The target is PilV, a type IV pilus modification protein from Pseudomonas aeruginosa. Its site combines the exposed edge of a β-sheet, a neighbouring helix and the loops around them.

Target sequence: MKIRVAPIFIGGASTSDVQRNAAAMLASDLMEIMRADPDAVLNLRAQLREDSVYYKAKGSDFPAAPARCAPLPADAKERLGCWAQQASKDLPGASALLNSQFYICRSPTPGTCDNTKGSAIEIQVAWRAMDGACFNASDSTL

Starting binder, 65 residues: HIEKARFYVLPIPSEKAKKPTDKKNYLFLLIPANLTKTAAELAKAAGDRKKAIKIYNEYLKKVKQ

Here is the predicted structure of the unmutated complex.
Amino acid sequence: MKIRVAPIFIGGASTSDVQRNAAAMLASDLMEIMRADPDAVLNLRAQLREDSVYYKAKGSDFPAAPARCAPLPADAKERLGCWAQQASKDLPGASALLNSQFYICRSPTPGTCDNTKGSAIEIQVAWRAMDGACFNASDSTL
Amino acid sequence: HIEKARFYVLPIPSEKAKKPTDKKNYLFLLIPANLTKTAAELAKAAGDRKKAIKIYNEYLKKVKQ
Repeated sequence: MKIRVAPIFIGGASTSDVQRNAAAMLASDLMEIMRADPDAVLNLRAQLREDSVYYKAKGSDFPAAPARCAPLPADAKERLGCWAQQASKDLPGASALLNSQFYICRSPTPGTCDNTKGSAIEIQVAWRAMDGACFNASDSTL
Repeated sequence: HIEKARFYVLPIPSEKAKKPTDKKNYLFLLIPANLTKTAAELAKAAGDRKKAIKIYNEYLKKVKQ
């Protein structure tokens, strides 16, 4: 009978599949936040706004999270701060990457930010992956 | 190692949107960026509701497999 529980001794090491699933859930959460606030995302002609409280450039800080994120605050900057806080909890090492690696922007082409162009919002999240140099290599041989 | 994931959010009018400006009745589609052809096609089709929905439904069928 194989052991059902793989990580018996460590906290913090995760497989990339777990983290990619967490990233997808975070992106879905942000999408729902924006969908619930359409005037902040879409202008009067229902086109993506050139400015939005939900846009965050690479190299800038997220808004600070308020003292409480449950229930989600009414203010859009506070909701975005709460989202970034959740990303830091869900993705290993992400708190140090929020400024430099995360972005939310209009995108005319994948990998490109141009808040004056495009019909899609691009969201990038990031994390530090622990390879087999740590506890992961030991665990794979149970 | 730093790993990254990219996603696209595409607002398009739903069937309940009576006019293109009826923002409260927009769908917000979420697509992983590793399907960049689909995301680019959806972004290009964003002003064409029928085309965008068709592309998105084809994407959903592919993902469900």

Every structure and outcome here is computed, with no laboratory measurement behind it. The binder's first strand pairs with the target's sheet edge, from Ile121 to Ala129, while its second strand lies against the target's helix. All substitutions are in the binder, and each mutant is made from and compared with the working design, the best so far.

## Mutant 1

Good or bad for predicted binding: leucine 10 to phenylalanine? Good. Both side chains reach from the first strand to the target's Ser119 and Ala120, and the binder's Val9 loses touch with target Met34. The ring finds no new partner, so perhaps it simply covers these small residues better. Phe10 joins the working design.

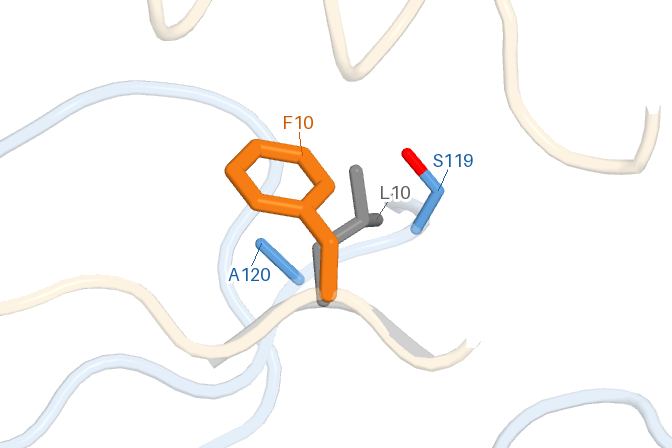
Leucine 10 to phenylalanine beside target Ser119 and Ala120, with the old side chain gray, the new one orange and the target's residues blue. Dashes in these pictures mark polar contacts in a single prediction; the text goes by what most predictions agree on, which may be fewer bonds.

## Mutant 2

Does glutamate 3 to glycine impair binding? No, predicted binding is left intact. This first-strand position gives up a salt bridge to the target's Arg20 and packing against Trp127 and Ala129, but keeps its backbone hydrogen bond to Trp127. The strand pairing may be what matters here. The working design keeps Glu3.

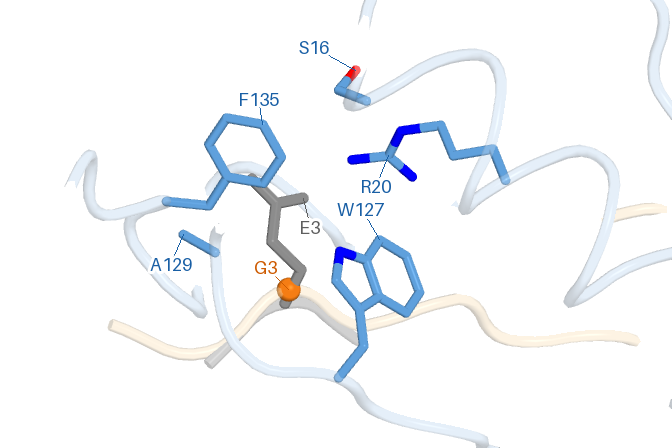
Glutamate 3 to glycine near target Arg20, Trp127 and Ala129.

## Mutant 3

Do arginine 6 to threonine, phenylalanine 10 to glutamine, lysine 23 to leucine and alanine 43 to threonine together weaken or strengthen the grip? They weaken it, by prediction. In a binder loop, Lys23 makes a salt bridge to the target's Asp39 and hydrogen bonds to the backbone of Leu42 and Asn43, none of which leucine's side chain can supply. Thr6 only grazes the target. Gln10 and the backbone of Thr43 bond to target Ser119, yet the set is dropped, with no single culprit identified.

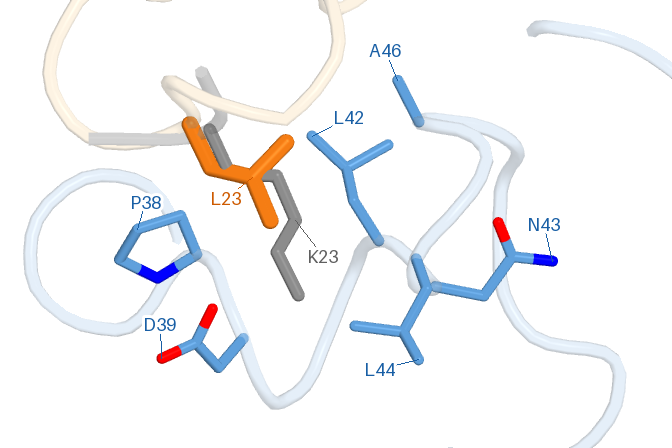
Lysine 23 to leucine near target Pro38, Asp39, Leu42, Asn43 and Ala46.

## Mutant 4

Is histidine 1 to methionine, with lysine 4 to valine, valine 9 to alanine and phenylalanine 10 to arginine, a gain-of-affinity combination? No, it reduces predicted affinity. The first strand keeps its backbone pairing, and Val4 removes a positive charge near the target's Lys58. However, Ala9 offers target Met31 a smaller side chain, and Arg10 trades packing for a hydrogen bond to target Ser119. Reduced nonpolar contact is one possible cause, and the set is discarded.

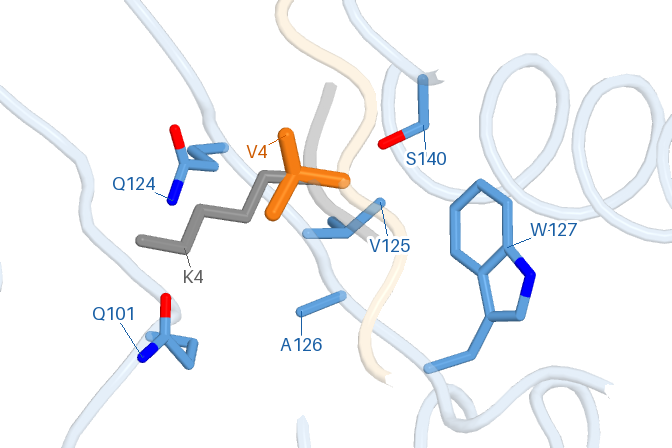
Lysine 4 to valine near target Gln101, Gln124 and Ala126.

## Mutant 5

Might the glutamate 41 to lysine mutant be expected to bind more poorly? No, binding should be similar. Neither residue at this position in the first helix makes steady contact with the target, which probably explains why reversing the charge matters so little. Glu41 stays.

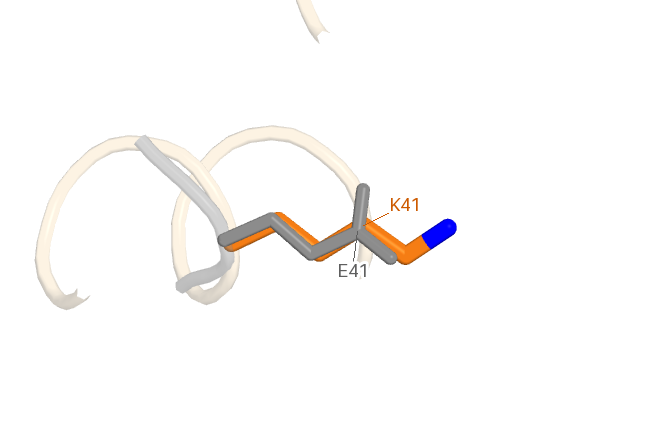
Glutamate 41 to lysine, with no target residue close enough to draw.

## Mutant 6

Do arginine 6 to tyrosine, valine 9 to arginine, leucine 27 to glutamate and alanine 43 to glutamate leave the target more firmly bound? No, far less firmly in the prediction. Arg9 puts a charge against the target's nonpolar Met31, a plausible liability. Tyr6 retains target Gln124 but loses Gly111, second-strand Glu27 merely brushes target Arg35, and Glu43 gains hydrogen bonds to target Ser119. The blame cannot be divided among the four, and none is kept.

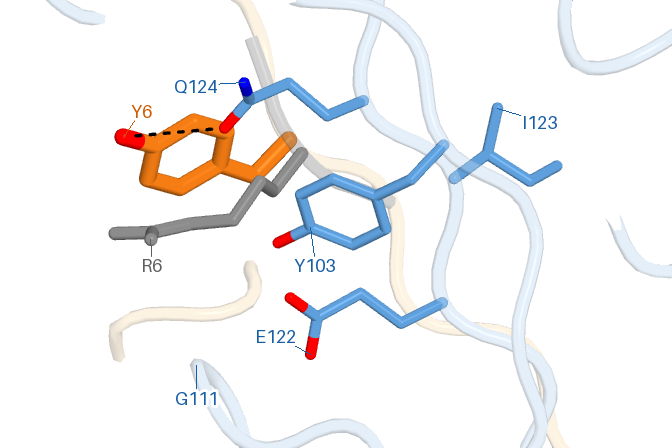
Arginine 6 to tyrosine near target Tyr103, Gly111, Glu122 and Gln124.

## Mutant 7

Good or bad for predicted binding: arginine 6 to alanine, tyrosine 8 to phenylalanine, phenylalanine 10 to leucine and proline 11 to serine? Bad. Without its hydroxyl, Phe8 still packs but loses hydrogen bonds to the target's Ser107 and Thr109. Ser11 scarcely reaches target Leu42 and Leu48, where proline rests, and positions 6 and 10 shrink too. Any of these first-strand changes could contribute, and all are left behind.

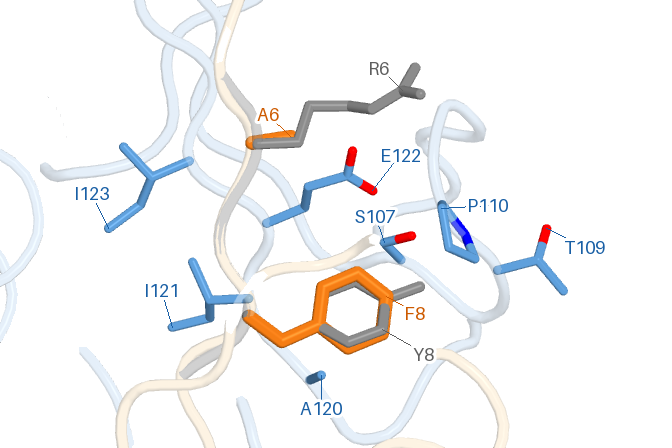
Tyrosine 8 to phenylalanine and arginine 6 to alanine near target Ser107, Thr109, Pro110 and Glu122.

## Mutant 8

Do phenylalanine 10 to leucine, leucine 35 to serine, threonine 36 to phenylalanine and alanine 43 to glutamate impair binding? Yes, predicted binding is impaired. Glu43 again hydrogen-bonds to the target's Ser119, but Leu10 packs only on target Ala120, and neither Ser35 in a loop nor Phe36 in the first helix holds a steady contact. Undoing the first mutant's gain may account for part of the loss. The working design stands.

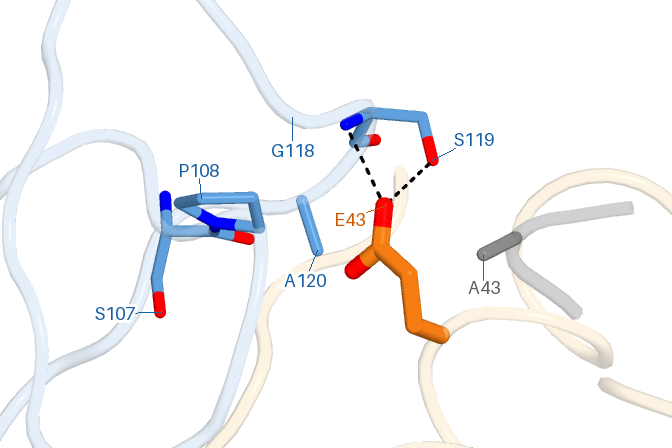
Alanine 43 to glutamate near target Gly118, Ser119 and Ala120.

## Mutant 9

Does phenylalanine 28 to leucine weaken or strengthen the grip? It is predicted to weaken it. From the second strand, Phe28 lies among the target's Met31, Met34, Arg35 and Val41. Leucine keeps the first three but loses Val41, suggesting that this largely nonpolar patch needs the ring's reach as well as its oily character. Phe28 stays.

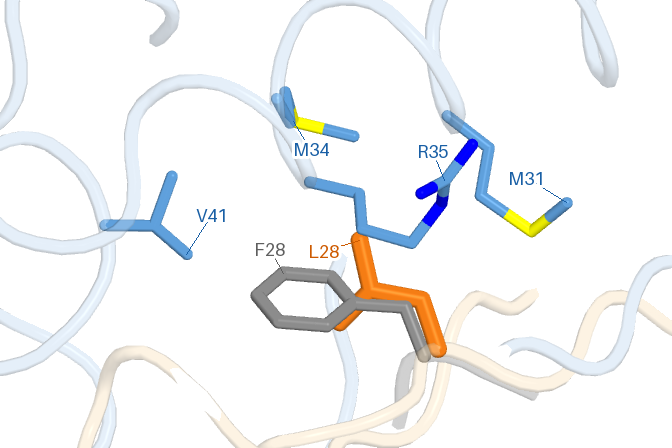
Phenylalanine 28 to leucine among target Met31, Met34, Arg35 and Val41.

## Mutant 10

Is phenylalanine 10 to leucine, with threonine 36 to phenylalanine, lysine 37 to aspartate and alanine 43 to glutamate, a gain-of-affinity combination? No, predicted affinity falls. Asp37, in the first helix, makes no steady contact, and Phe36 only skims the target's Pro110. Leu10 again loses target Ser119 while Glu43 bonds to it. The three substitutions shared with mutant 8 are natural suspects, though they remain unseparated. Nothing carries forward.

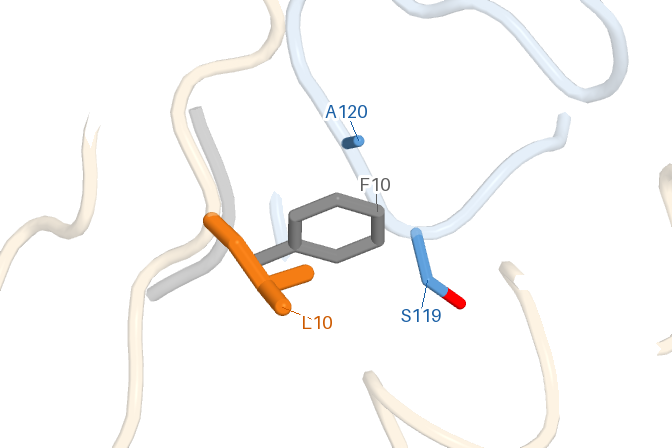
Phenylalanine 10 to leucine beside target Ser119 and Ala120.

## Mutant 11

Might the alanine 43 to phenylalanine mutant be expected to bind more poorly? No, it should bind better. Alanine hardly reaches the target's Ser119, whereas the ring extends from the first helix to target Ser107, Pro108, Thr109, Pro110 and Ala120. Prolines offer good nonpolar surfaces for an aromatic ring, and covering them likely explains the gain. Phe43 enters the working design.

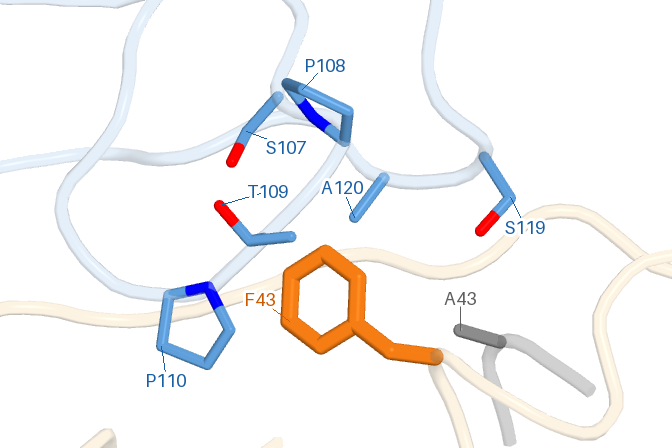
Alanine 43 to phenylalanine beside target Ser107 to Pro110 and Ala120.

## Mutant 12

Does tyrosine 8 to arginine leave the target more firmly bound? No, the modelled hold is far weaker. Tyrosine packs on the target's Pro110 and Glu122, and arginine even adds a salt bridge to Glu122 and hydrogen bonds to Ser107. But the binder's Phe43 loses target Ser107, Thr109 and Pro110, so arginine may win its bonds by disrupting a neighbour's more valuable packing. Tyr8 stays.

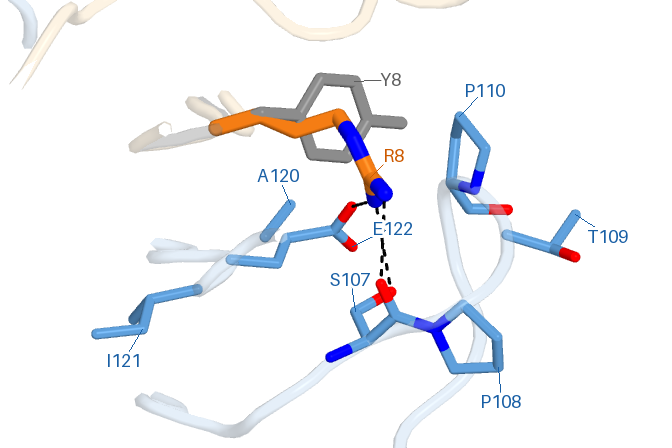
Tyrosine 8 to arginine near target Ser107, Pro110, Ala120 and Glu122.

## Mutant 13

Good or bad for predicted binding: lysine 4 to glutamate, phenylalanine 10 to isoleucine, tyrosine 26 to leucine and leucine 29 to glutamate? Very bad. Glu4 removes the like charge near the target's Lys58, but hydrogen bonds to target Arg20 and Gln101 disappear. Ile10 still meets target Ala120. On the second strand, Leu26 loses most of tyrosine's contact with target Leu42 and Ala46, and Glu29 brings a charge near target Met31. Several losses may add up, and the set is dropped.

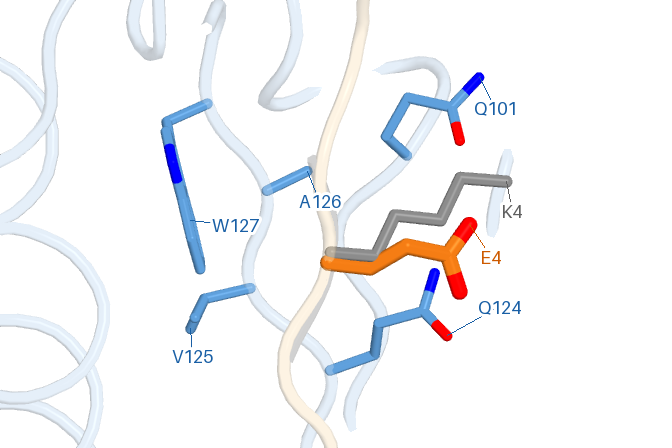
Lysine 4 to glutamate near target Gln101, Gln124 and Ala126.

## Mutant 14

Does asparagine 34 to glutamate impair binding? No, predicted binding is about the same. This loop position goes from no steady contact to a salt bridge with the target's Arg20. Such a pair may repay little more than the cost of displacing water from its charges. The working design keeps Asn34.

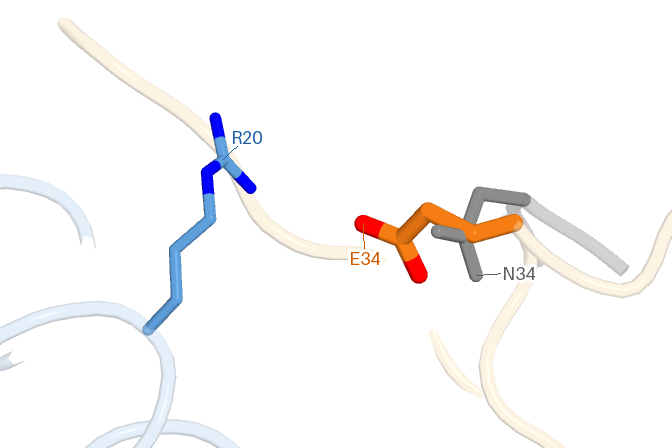
Asparagine 34 to glutamate beside target Arg20.

## Mutant 15

With Phe43 now present, does glutamate 3 to glycine weaken or strengthen the grip? Neither, the predicted grip is essentially unchanged. Once more the salt bridge to the target's Arg20 and the side-chain packing vanish, while the backbone bond to target Trp127 survives. The side chain looks dispensable in both settings, but with no gain the substitution is not adopted.

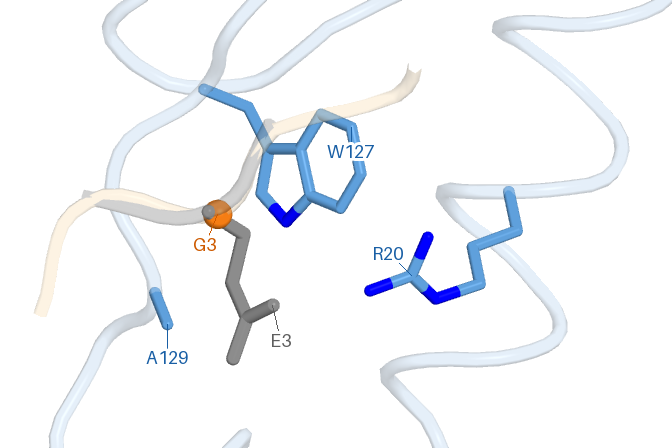
Glutamate 3 to glycine near target Arg20, Trp127 and Ala129.

## Mutant 16

Is proline 20 to alanine a gain-of-affinity substitution? No, predicted affinity is unchanged. Either residue only grazes the target's Ala46, and this binder loop apparently manages without proline's rigidity. Pro20 stays.

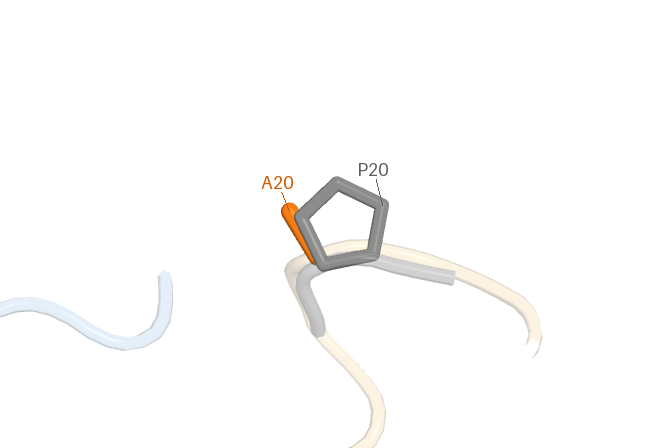
Proline 20 to alanine, with no target residue near enough to be shown.

## Mutant 17

Might a mutant combining glutamate 3 to glycine, asparagine 34 to glutamate, leucine 35 to alanine and isoleucine 53 to leucine be expected to bind more poorly? No, it should bind better. The salt bridge to the target's Arg20 passes from position 3 to position 34, although each of those substitutions is neutral alone. Position 35 in the loop and position 53 in the second helix make no steady target contact before or after. The contacts leave the gain unexplained, and all four enter the working design together.

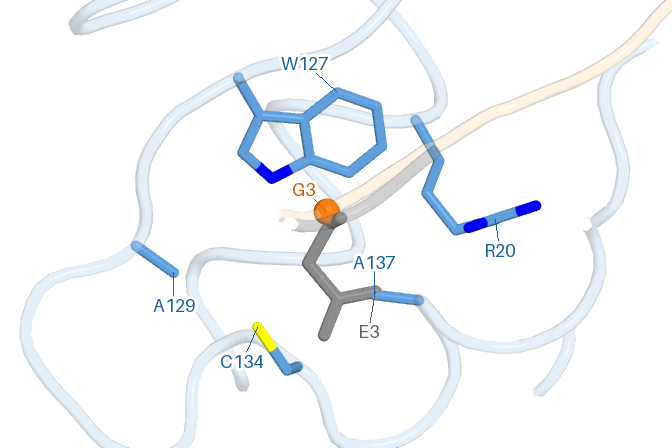
Glutamate 3 to glycine near target Arg20, Trp127, Ala129 and Cys134.

## Mutant 18

Does glutamate 34 to leucine leave the target more firmly bound? No, about as firmly in the prediction. Leucine loses the salt bridge to the target's Arg20 and finds no steady replacement, so that bridge is unlikely to be the source of the previous gain. Glu34 stays.

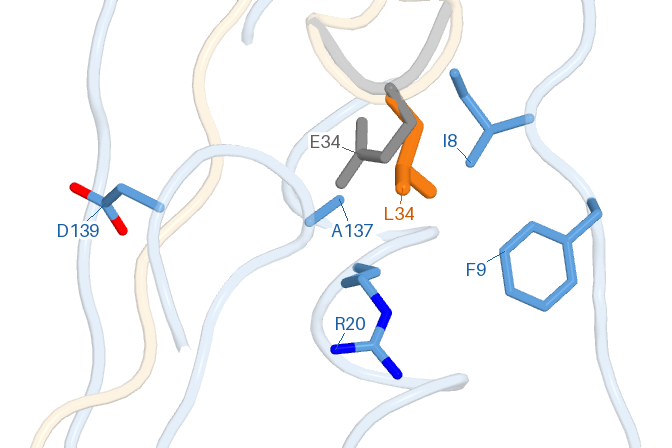
Glutamate 34 to leucine near target Ile8, Phe9 and Arg20.

## Mutant 19

Good or bad for predicted binding: tyrosine 59 to isoleucine? Very bad. Neither side chain in the second helix has a steady target contact, so the interface offers no explanation. Tyrosine may support the binder's own fold, though that is conjecture. Tyr59 stays.

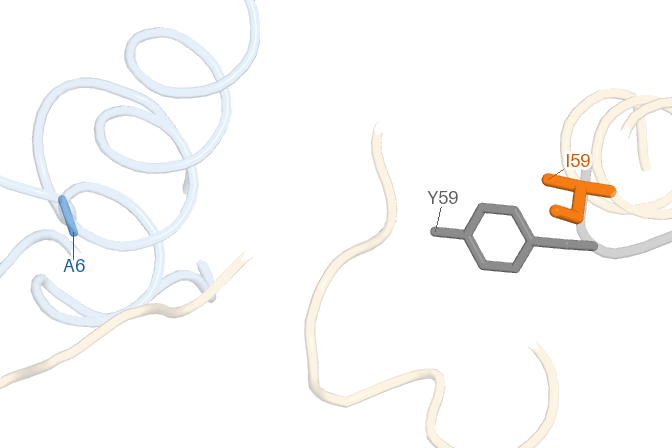
Tyrosine 59 to isoleucine near target Ala6.

## The design and its target

The best design is mutant 17, predicted to bind far better than the start, with a confidently modelled interface. It carries the new residues Gly3, Phe10, Glu34, Ala35, Phe43 and Leu53.

Final sequence: HIGKARFYVFPIPSEKAKKPTDKKNYLFLLIPAEATKTAAELFKAAGDRKKALKIYNEYLKKVKQ

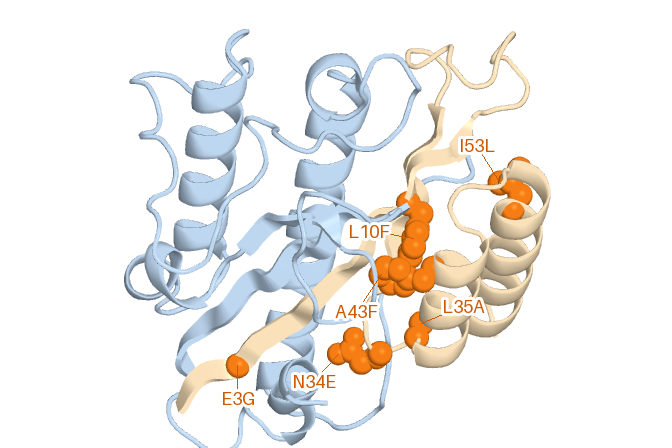
The whole final complex, with the target pale blue, the binder pale orange and the side chains that differ from the start as orange spheres.

The predictions favor a binder strand paired with the target's sheet edge through positions 1, 3, 5, 7 and 9, surrounded by aromatic side chains. Single substitutions support Phe10 over target Ala120, Phe43 on the target's 107–110 loop, Tyr8 beside target Pro110, and Phe28 among target Met31, Met34 and Val41.

The model also places nonpolar Phe7, Val9 and Leu30 against the target's helix, Pro11 and Tyr26 on target Leu42, and positive Arg6 and Lys23 opposite target Glu122 and Asp39. These are reasonable to keep, though none is tested alone. A salt bridge to target Arg20 appears optional, and binder positions 20 and 41 tolerate the changes tried.

The predictions argue against shrinking the rings at positions 10 and 28 to leucine, and against trading aromatic packing for extra polar bonds, as arginine does at position 8. They also warn against treating a residue such as the binder's Tyr59 as expendable just because it has no steady contact with the target.